# Redesigning a minibinder for a DUF3568 family protein

The target was a DUF3568 family protein from a Deltaproteobacteria bacterium.

Target sequence: MGKSKAVGWAALLLMLAGGCAGLEPVSQKDMESRIYDAPYELVFKAVVSVLEQKGHRITKAEREQGLIDTEPVEVKYRRVRISAEVRPVGKQRTEVRARIELAERGLMGSTYKPEPPKMTMYDDLFTEIELQVYREHFLKIERK

Starting binder: DEIDEIIKALFQLAEVLIDLAESGKISPEEAEIYIDVLREQLEEAADNDDDDEEHEKKFRFIYRMLQLLEKKIKRKQ

The two are predicted to dock like this:
Amino acid sequence: MGKSKAVGWAALLLMLAGGCAGLEPVSQKDMESRIYDAPYELVFKAVVSVLEQKGHRITKAEREQGLIDTEPVEVKYRRVRISAEVRPVGKQRTEVRARIELAERGLMGSTYKPEPPKMTMYDDLFTEIELQVYREHFLKIERK
Amino acid sequence: DEIDEIIKALFQLAEVLIDLAESGKISPEEAEIYIDVLREQLEEAADNDDDDEEHEKKFRFIYRMLQLLEKKIKRKQ
């Protein structure tokens, strides 16, 4: 019986200790990117799936370049477009850089005006991707 | 083999729980109770495992799914 397995569970619990979103300033670069502990193909698939689940129509999904683009989604007075770049940074590490383009118009207005997306919009997107990465990872192992 | 079936059942239950919580069919308070129950069952199964490396990965993924769901639920409260 290996002692490392008991340590493995403790390590898993420790890896999840950083779930509290503090009021401390986060680097602007960190807001638009996140690294996932998963291989490139799995992360690329997860990003596409999440964008489709959110109702975005994929207009570009270039696997070789890691580029994903979507058609703007308009609901009432808000327009949202999400694009992403997926890039390997290691064998089991993949970076996703996302750009959320948000625009709004008034009830009587005919013109959408750009608005900066909030940090929570990025955090929500990357968290949804993380959840999808875990789902895809589990299913990949099950098929073996 | 029995552990494999337990792992599969826990994964399916976690997926169902996520769907119910995200669709609003259960309250945040109910979801927290189910998360706690599933987390306990997951930890018990892992303690009874024979140090299988693939089993450990599957336990970890399910555990992280539950943690992410809990984070989402607490943020909305």

Every structure and binding outcome here was computed, not measured in an experiment.

Trial 1. Changing the binder's Phe11 to Glu was predicted to leave the incumbent, the best design so far, as the stronger binder. Phe11, in helix 1, had rested against the target's Phe138 and Leu139, and the variant could not be placed reliably on the target. A charged carboxylate was probably a poor substitute for a ring on this hydrophobic patch.

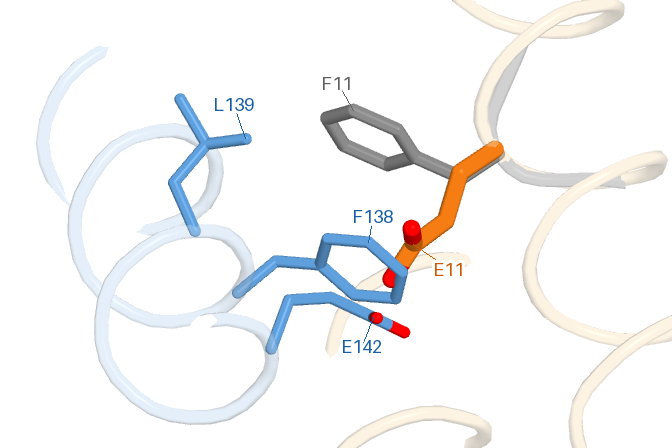
Phe11 to Glu, overlaid on the earlier pose near Phe138, Leu139 and Glu142, with the old side chain gray, the new one orange and target residues blue. Only one of the repeated predictions is pictured each time, with dashes for its possible hydrogen bonds; a bond that most other predictions lack is treated as absent in the text.

Trial 2. Phe11 to Arg with Tyr63 to Ala was expected to weaken binding. The first change put a charge beside the target's Phe138 and Leu139, while the second removed a helix 3 ring that had touched the target's Trp9, Leu13 and Leu16. No dependable pose emerged, and either loss could have been responsible.

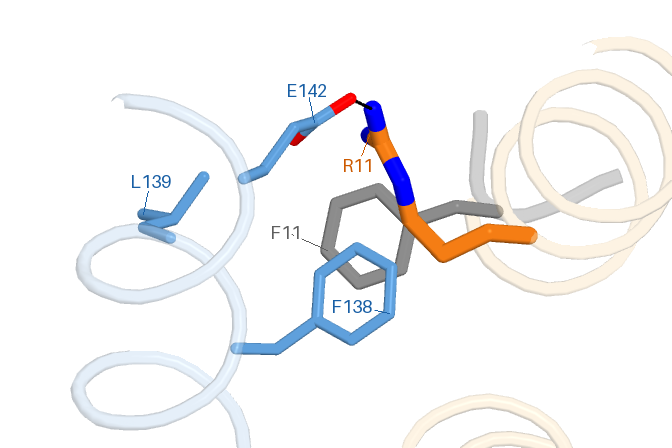
Phe11 to Arg, with target Phe138, Leu139 and Glu142.

Trial 3. Lys58 to Val with Arg75 to Asn, both in helix 3, lowered predicted affinity. Lys58 had lain along the target's Phe138 and Ile141 and formed a salt bridge with Glu142, and Arg75 had paired with the target's Asp123 and Asp124. Short, neutral replacements could not form such bridges, which may explain why the pose became uncertain.

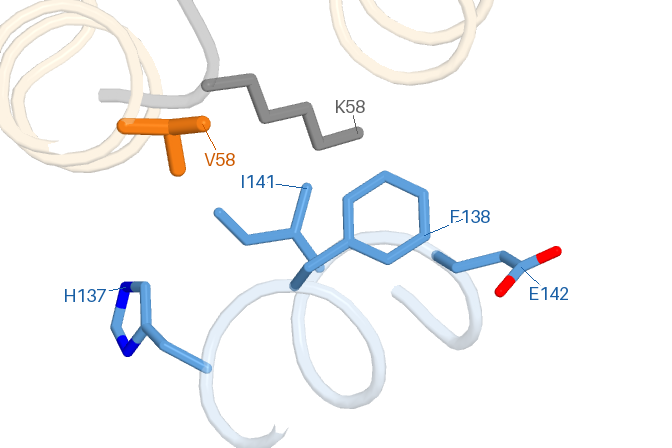
Lys58 to Val, with target His137, Phe138, Ile141 and Glu142.

Trial 4. With Tyr63 to Phe and Met65 to Tyr, computed affinity fell below the incumbent's. No trustworthy complex was obtained. Position 63 lost only a hydroxyl, whereas Met65, in helix 3 against the target's Leu131 and Arg135, became a rigid ring. Crowding there was plausible but untested on its own.

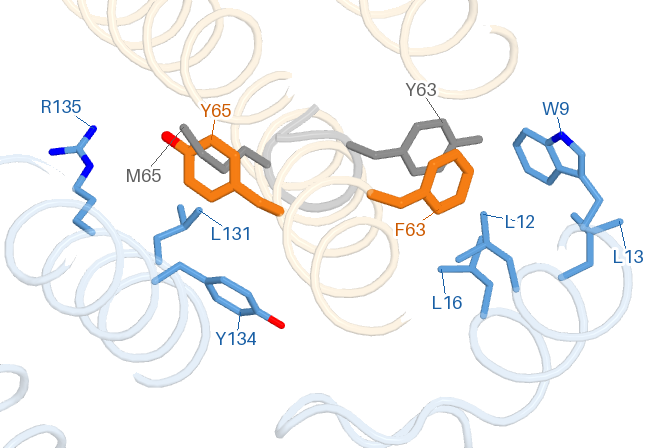
Tyr63 to Phe and Met65 to Tyr, with target residues including Trp9, Leu16, Leu131 and Arg135.

Trial 5. When Phe11 to Leu and Phe59 to Leu were introduced, modelled binding declined. The rings had met the target's Phe138 and Leu139, and its Trp9, respectively, and without them the binder's placement was unclear. Leucine is hydrophobic too, so ring size or shape may have mattered at one or both sites.

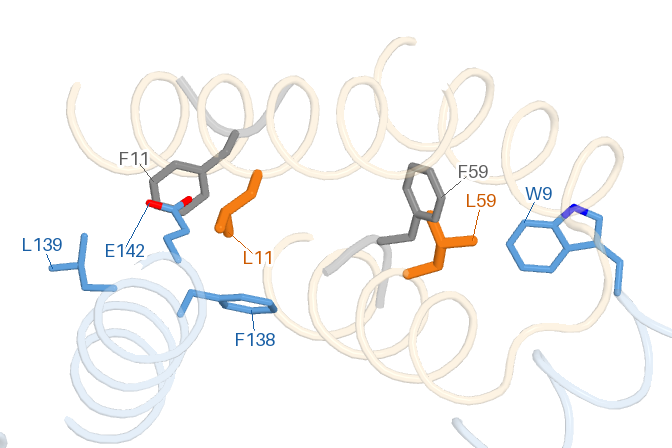
Phe11 to Leu and Phe59 to Leu, with target Trp9, Phe138, Leu139 and Glu142.

Trial 6. Arg75 to Gln was predicted to roughly match the incumbent, which was retained. Salt bridges to the target's Asp123 and Asp124 gave way to a hydrogen bond with Asp123, and the binder's Lys72 gained contact with target Thr127. The charge at 75 thus seemed dispensable, casting some suspicion on position 58 in trial 3.

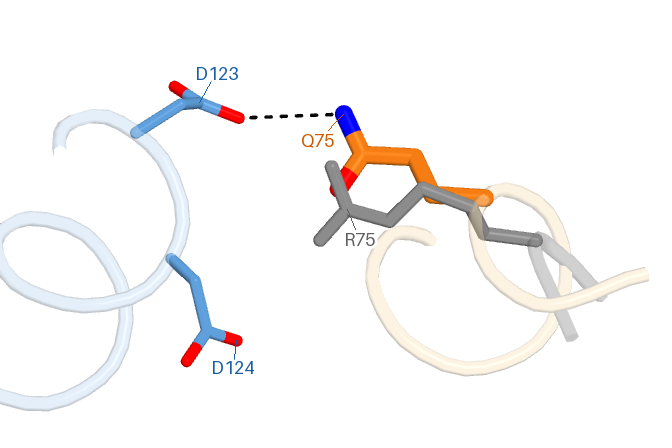
Arg75 to Gln, with target Asp123 and Asp124.

Trial 7. Phe11 to Lys with Lys71 to Ile was expected to reduce binding. Charge again replaced the ring facing the target's Phe138 and Leu139, and helix 3 gave up a salt bridge to target Asp123. The pose was unreliable, and the two effects could not be separated.

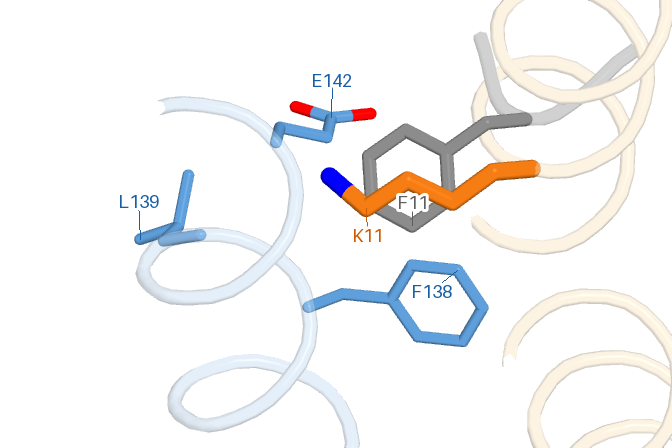
Phe11 to Lys, with target Phe138, Leu139 and Glu142.

Trial 8. Phe61 to Pro with Gln67 to Glu brought predicted affinity down. Phe61 had nestled among the target's Tyr134, His137, Phe138 and Ile141, while Gln67 only grazed target Leu16. Proline removed that ring and may have distorted helix 3, though the lack of a credible pose could not be assigned to it alone.

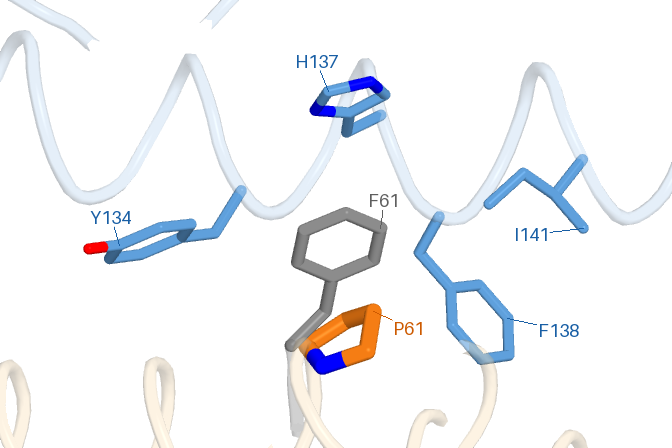
Phe61 to Pro, overlaid on the earlier pose, with target Tyr134, His137, Phe138 and Ile141.

Trial 9. With Gln67 to Glu alone, computed affinity was lower than the incumbent's. Again the binder could not be positioned with confidence, so this change might have sufficed in trial 8. The glutamine's faint contact with target Leu16 did little to explain the result.

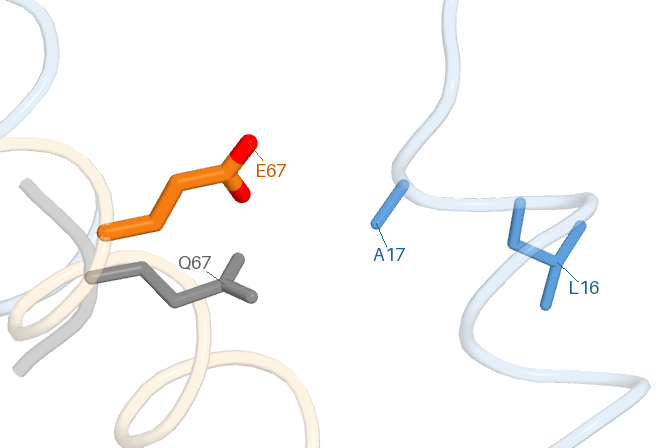
Gln67 to Glu, with target Leu16 and Ala17.

Trial 10. When Arg64 to Lys was introduced in helix 3, modelled binding improved, and the variant became the incumbent. Arginine had touched the target's Leu16 and Tyr134 and hydrogen-bonded to the latter. Lysine kept only the packing against Tyr134, while the binder's Lys8 gained contact with target Glu142. The slimmer side chain perhaps let the binder settle better against the target's helix.

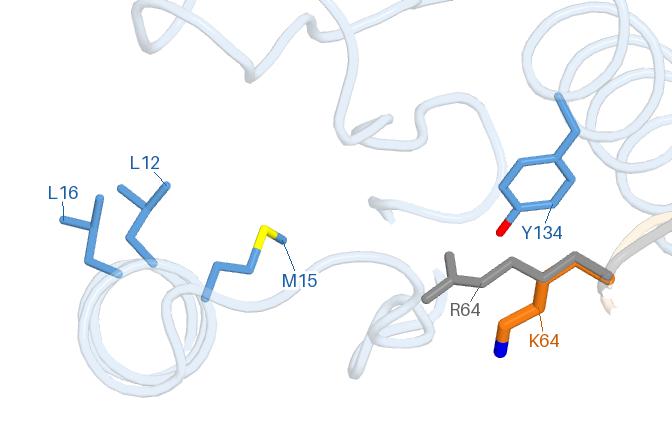
Arg64 to Lys, with target Leu12, Met15, Leu16 and Tyr134.

Trial 11. Phe11 to Tyr with Met65 to Tyr was predicted to bind far less well than the incumbent. Phe11 had been contacting the target's Arg135, Phe138 and Leu139, and Met65 had just brushed Tyr134 and Arg135. The variant had no reliable pose. A hydroxyl on the hydrophobic patch, extra bulk at 65, or both could have been the cause.

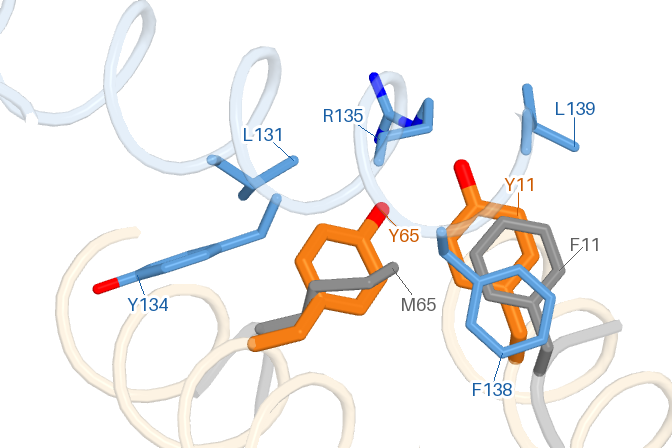
Phe11 to Tyr and Met65 to Tyr, overlaid on the earlier pose, with target Leu131, Tyr134, Arg135, Phe138 and Leu139.

Trial 12. Phe61 to Tyr with Tyr63 to Lys was expected to strengthen binding greatly, and both were carried forward. Tyr61 kept the ring's contacts with the target's Tyr134, His137, Phe138 and Ile141, and the binder's Glu15 reached target Arg135. Position 63, by now off the interface, made no consistent contact before or after. Lysine may have suited that site better, but the contacts explained little of so large a gain, and neither change was tested alone.

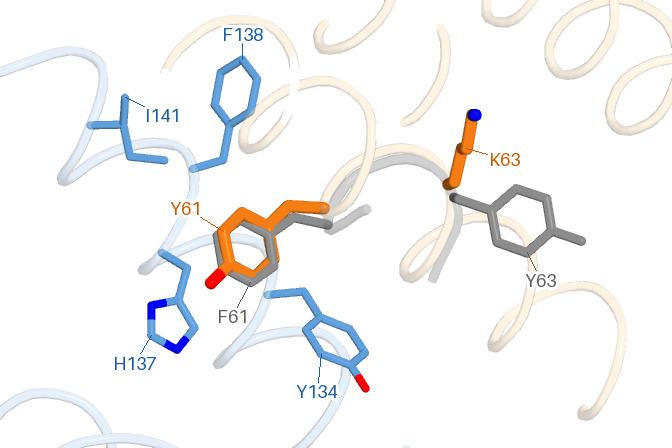
Phe61 to Tyr and Tyr63 to Lys, with target Tyr134, His137, Phe138 and Ile141.

Trial 13. Lys8 to Asn with Met65 to Ile reduced predicted affinity. In helix 1, Asn8 only skimmed the target's Phe138 and Glu142, where lysine had pressed against Glu142. Position 65 shifted from the target's Leu131 to Tyr134 and Arg135. Contacts from the binder's Glu15 to target Arg135 and from Lys58 to target Glu142 also vanished, suggesting that one or both changes disturbed the fit.

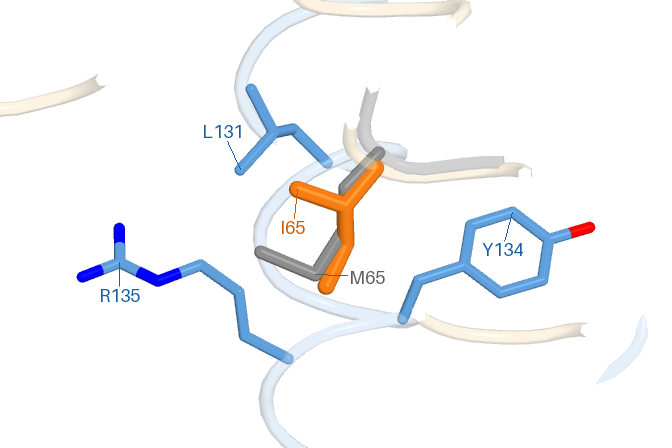
Met65 to Ile, with target Leu131, Tyr134 and Arg135.

Trial 14. With Glu22 to Phe in helix 1, computed affinity was about level with the incumbent's, and the change was not kept. The ring settled against target Leu131, which glutamate had scarcely reached, and the binder's Lys72 formed a salt bridge with target Asp124. Added contacts at this margin apparently brought little net benefit.

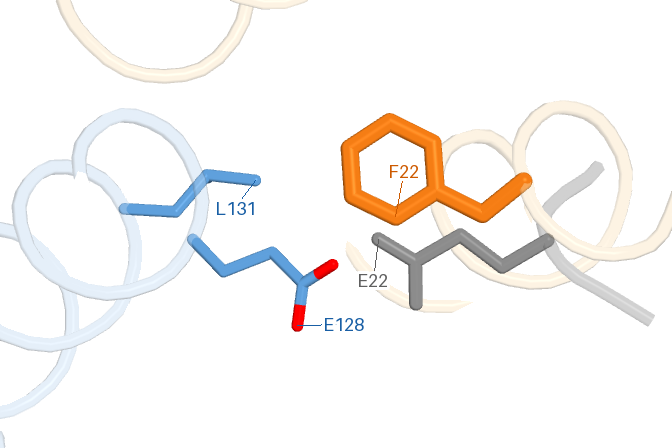
Glu22 to Phe, with target Glu128 and Leu131.

Trial 15. When Lys8 to Leu and Leu68 to Val were introduced, modelled binding improved, making this the incumbent. Leu8 only lightly met the target's Phe138 and Glu142, so lysine's closer contact with Glu142 seemed unnecessary. Val68, in helix 3, retained the target's Glu130, Leu131 and Tyr134 as neighbours, and the binder's Met65 gained Tyr134. A smaller residue at 68 may have allowed a snugger fit, though leucine at 8 could also have helped by favoring a helix.

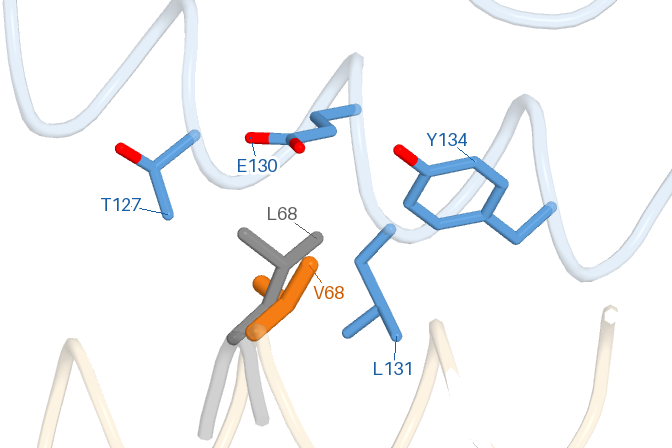
Leu68 to Val, with target Thr127, Glu130, Leu131 and Tyr134.

Trial 16. Ala14 to Val with Asp19 to Asn was predicted to bind about as well as the incumbent, which stayed. Neither helix 1 position held a lasting target contact before or after, which probably explained the tolerance, although the binder's Met65 picked up target Arg135.

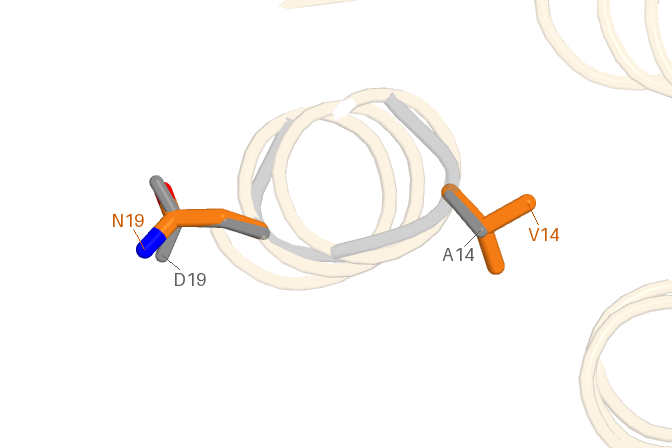
Ala14 to Val and Asp19 to Asn, with the old binder overlaid on the new pose and no target residue close enough to draw.

Trial 17. Tyr34 to Gly with Lys72 to Tyr was expected to leave binding much as it was, and neither was kept. Position 34, in helix 2, stayed out of regular contact. Lys72 had leaned on target Thr127, whereas tyrosine only brushed Thr127 and Asp124. A new salt bridge from the binder's Lys76 to Asp124 perhaps compensated.

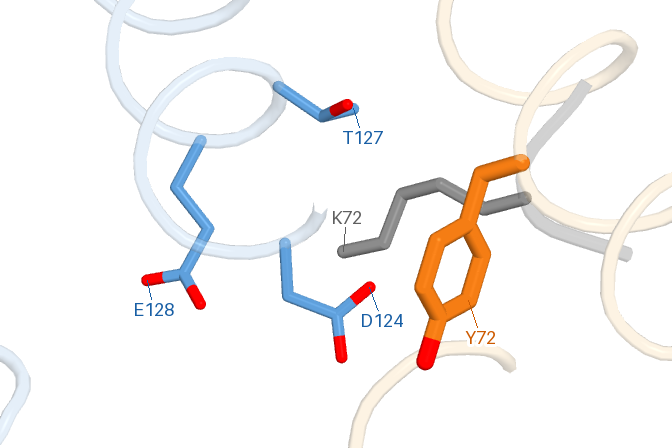
Lys72 to Tyr, with target Asp124, Thr127 and Glu128.

The best design came from trial 15 and carried Lys8 to Leu, Phe61 to Tyr, Tyr63 to Lys, Arg64 to Lys and Leu68 to Val. It was predicted to bind far better than the starting design, with a confidently modelled interface.

Final binder: DEIDEIILALFQLAEVLIDLAESGKISPEEAEIYIDVLREQLEEAADNDDDDEEHEKKFRYIKKMLQVLEKKIKRKQ

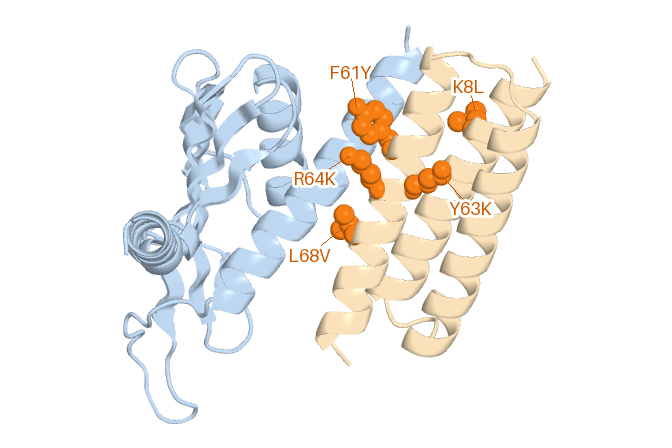
The final complex, with the target pale blue, the binder pale orange and side chains that differ from the start as orange spheres.

The predictions favored laying binder helices 1 and 3 along the target's helical face from Thr127 to Glu142. The early contacts with the target's Trp9 to Leu16 were absent from the final design. Around target Phe138, the favored binder had Phe at 11 and an aromatic ring at 61, supported by the hydrophobic Ile7 and Ile62. Near the target's Leu131 and Tyr134, it had nonpolar Ile18, flexible Met65, compact Val68, and Lys rather than Arg at 64. Around this core, binder Glu15, Glu54, Lys58 and Lys71 supplied opposite charges for the target's Arg135, Lys144, Glu142 and Glu130, respectively, while positions 22, 72 and 75 appeared more forgiving.

The predictions argued most directly against Glu at 11 or 67. Every other replacement of Phe11, along with Tyr or Ile at 65, Pro at 61 and Val at 58, also fared worse, but only alongside a second change, so those warnings were less certain.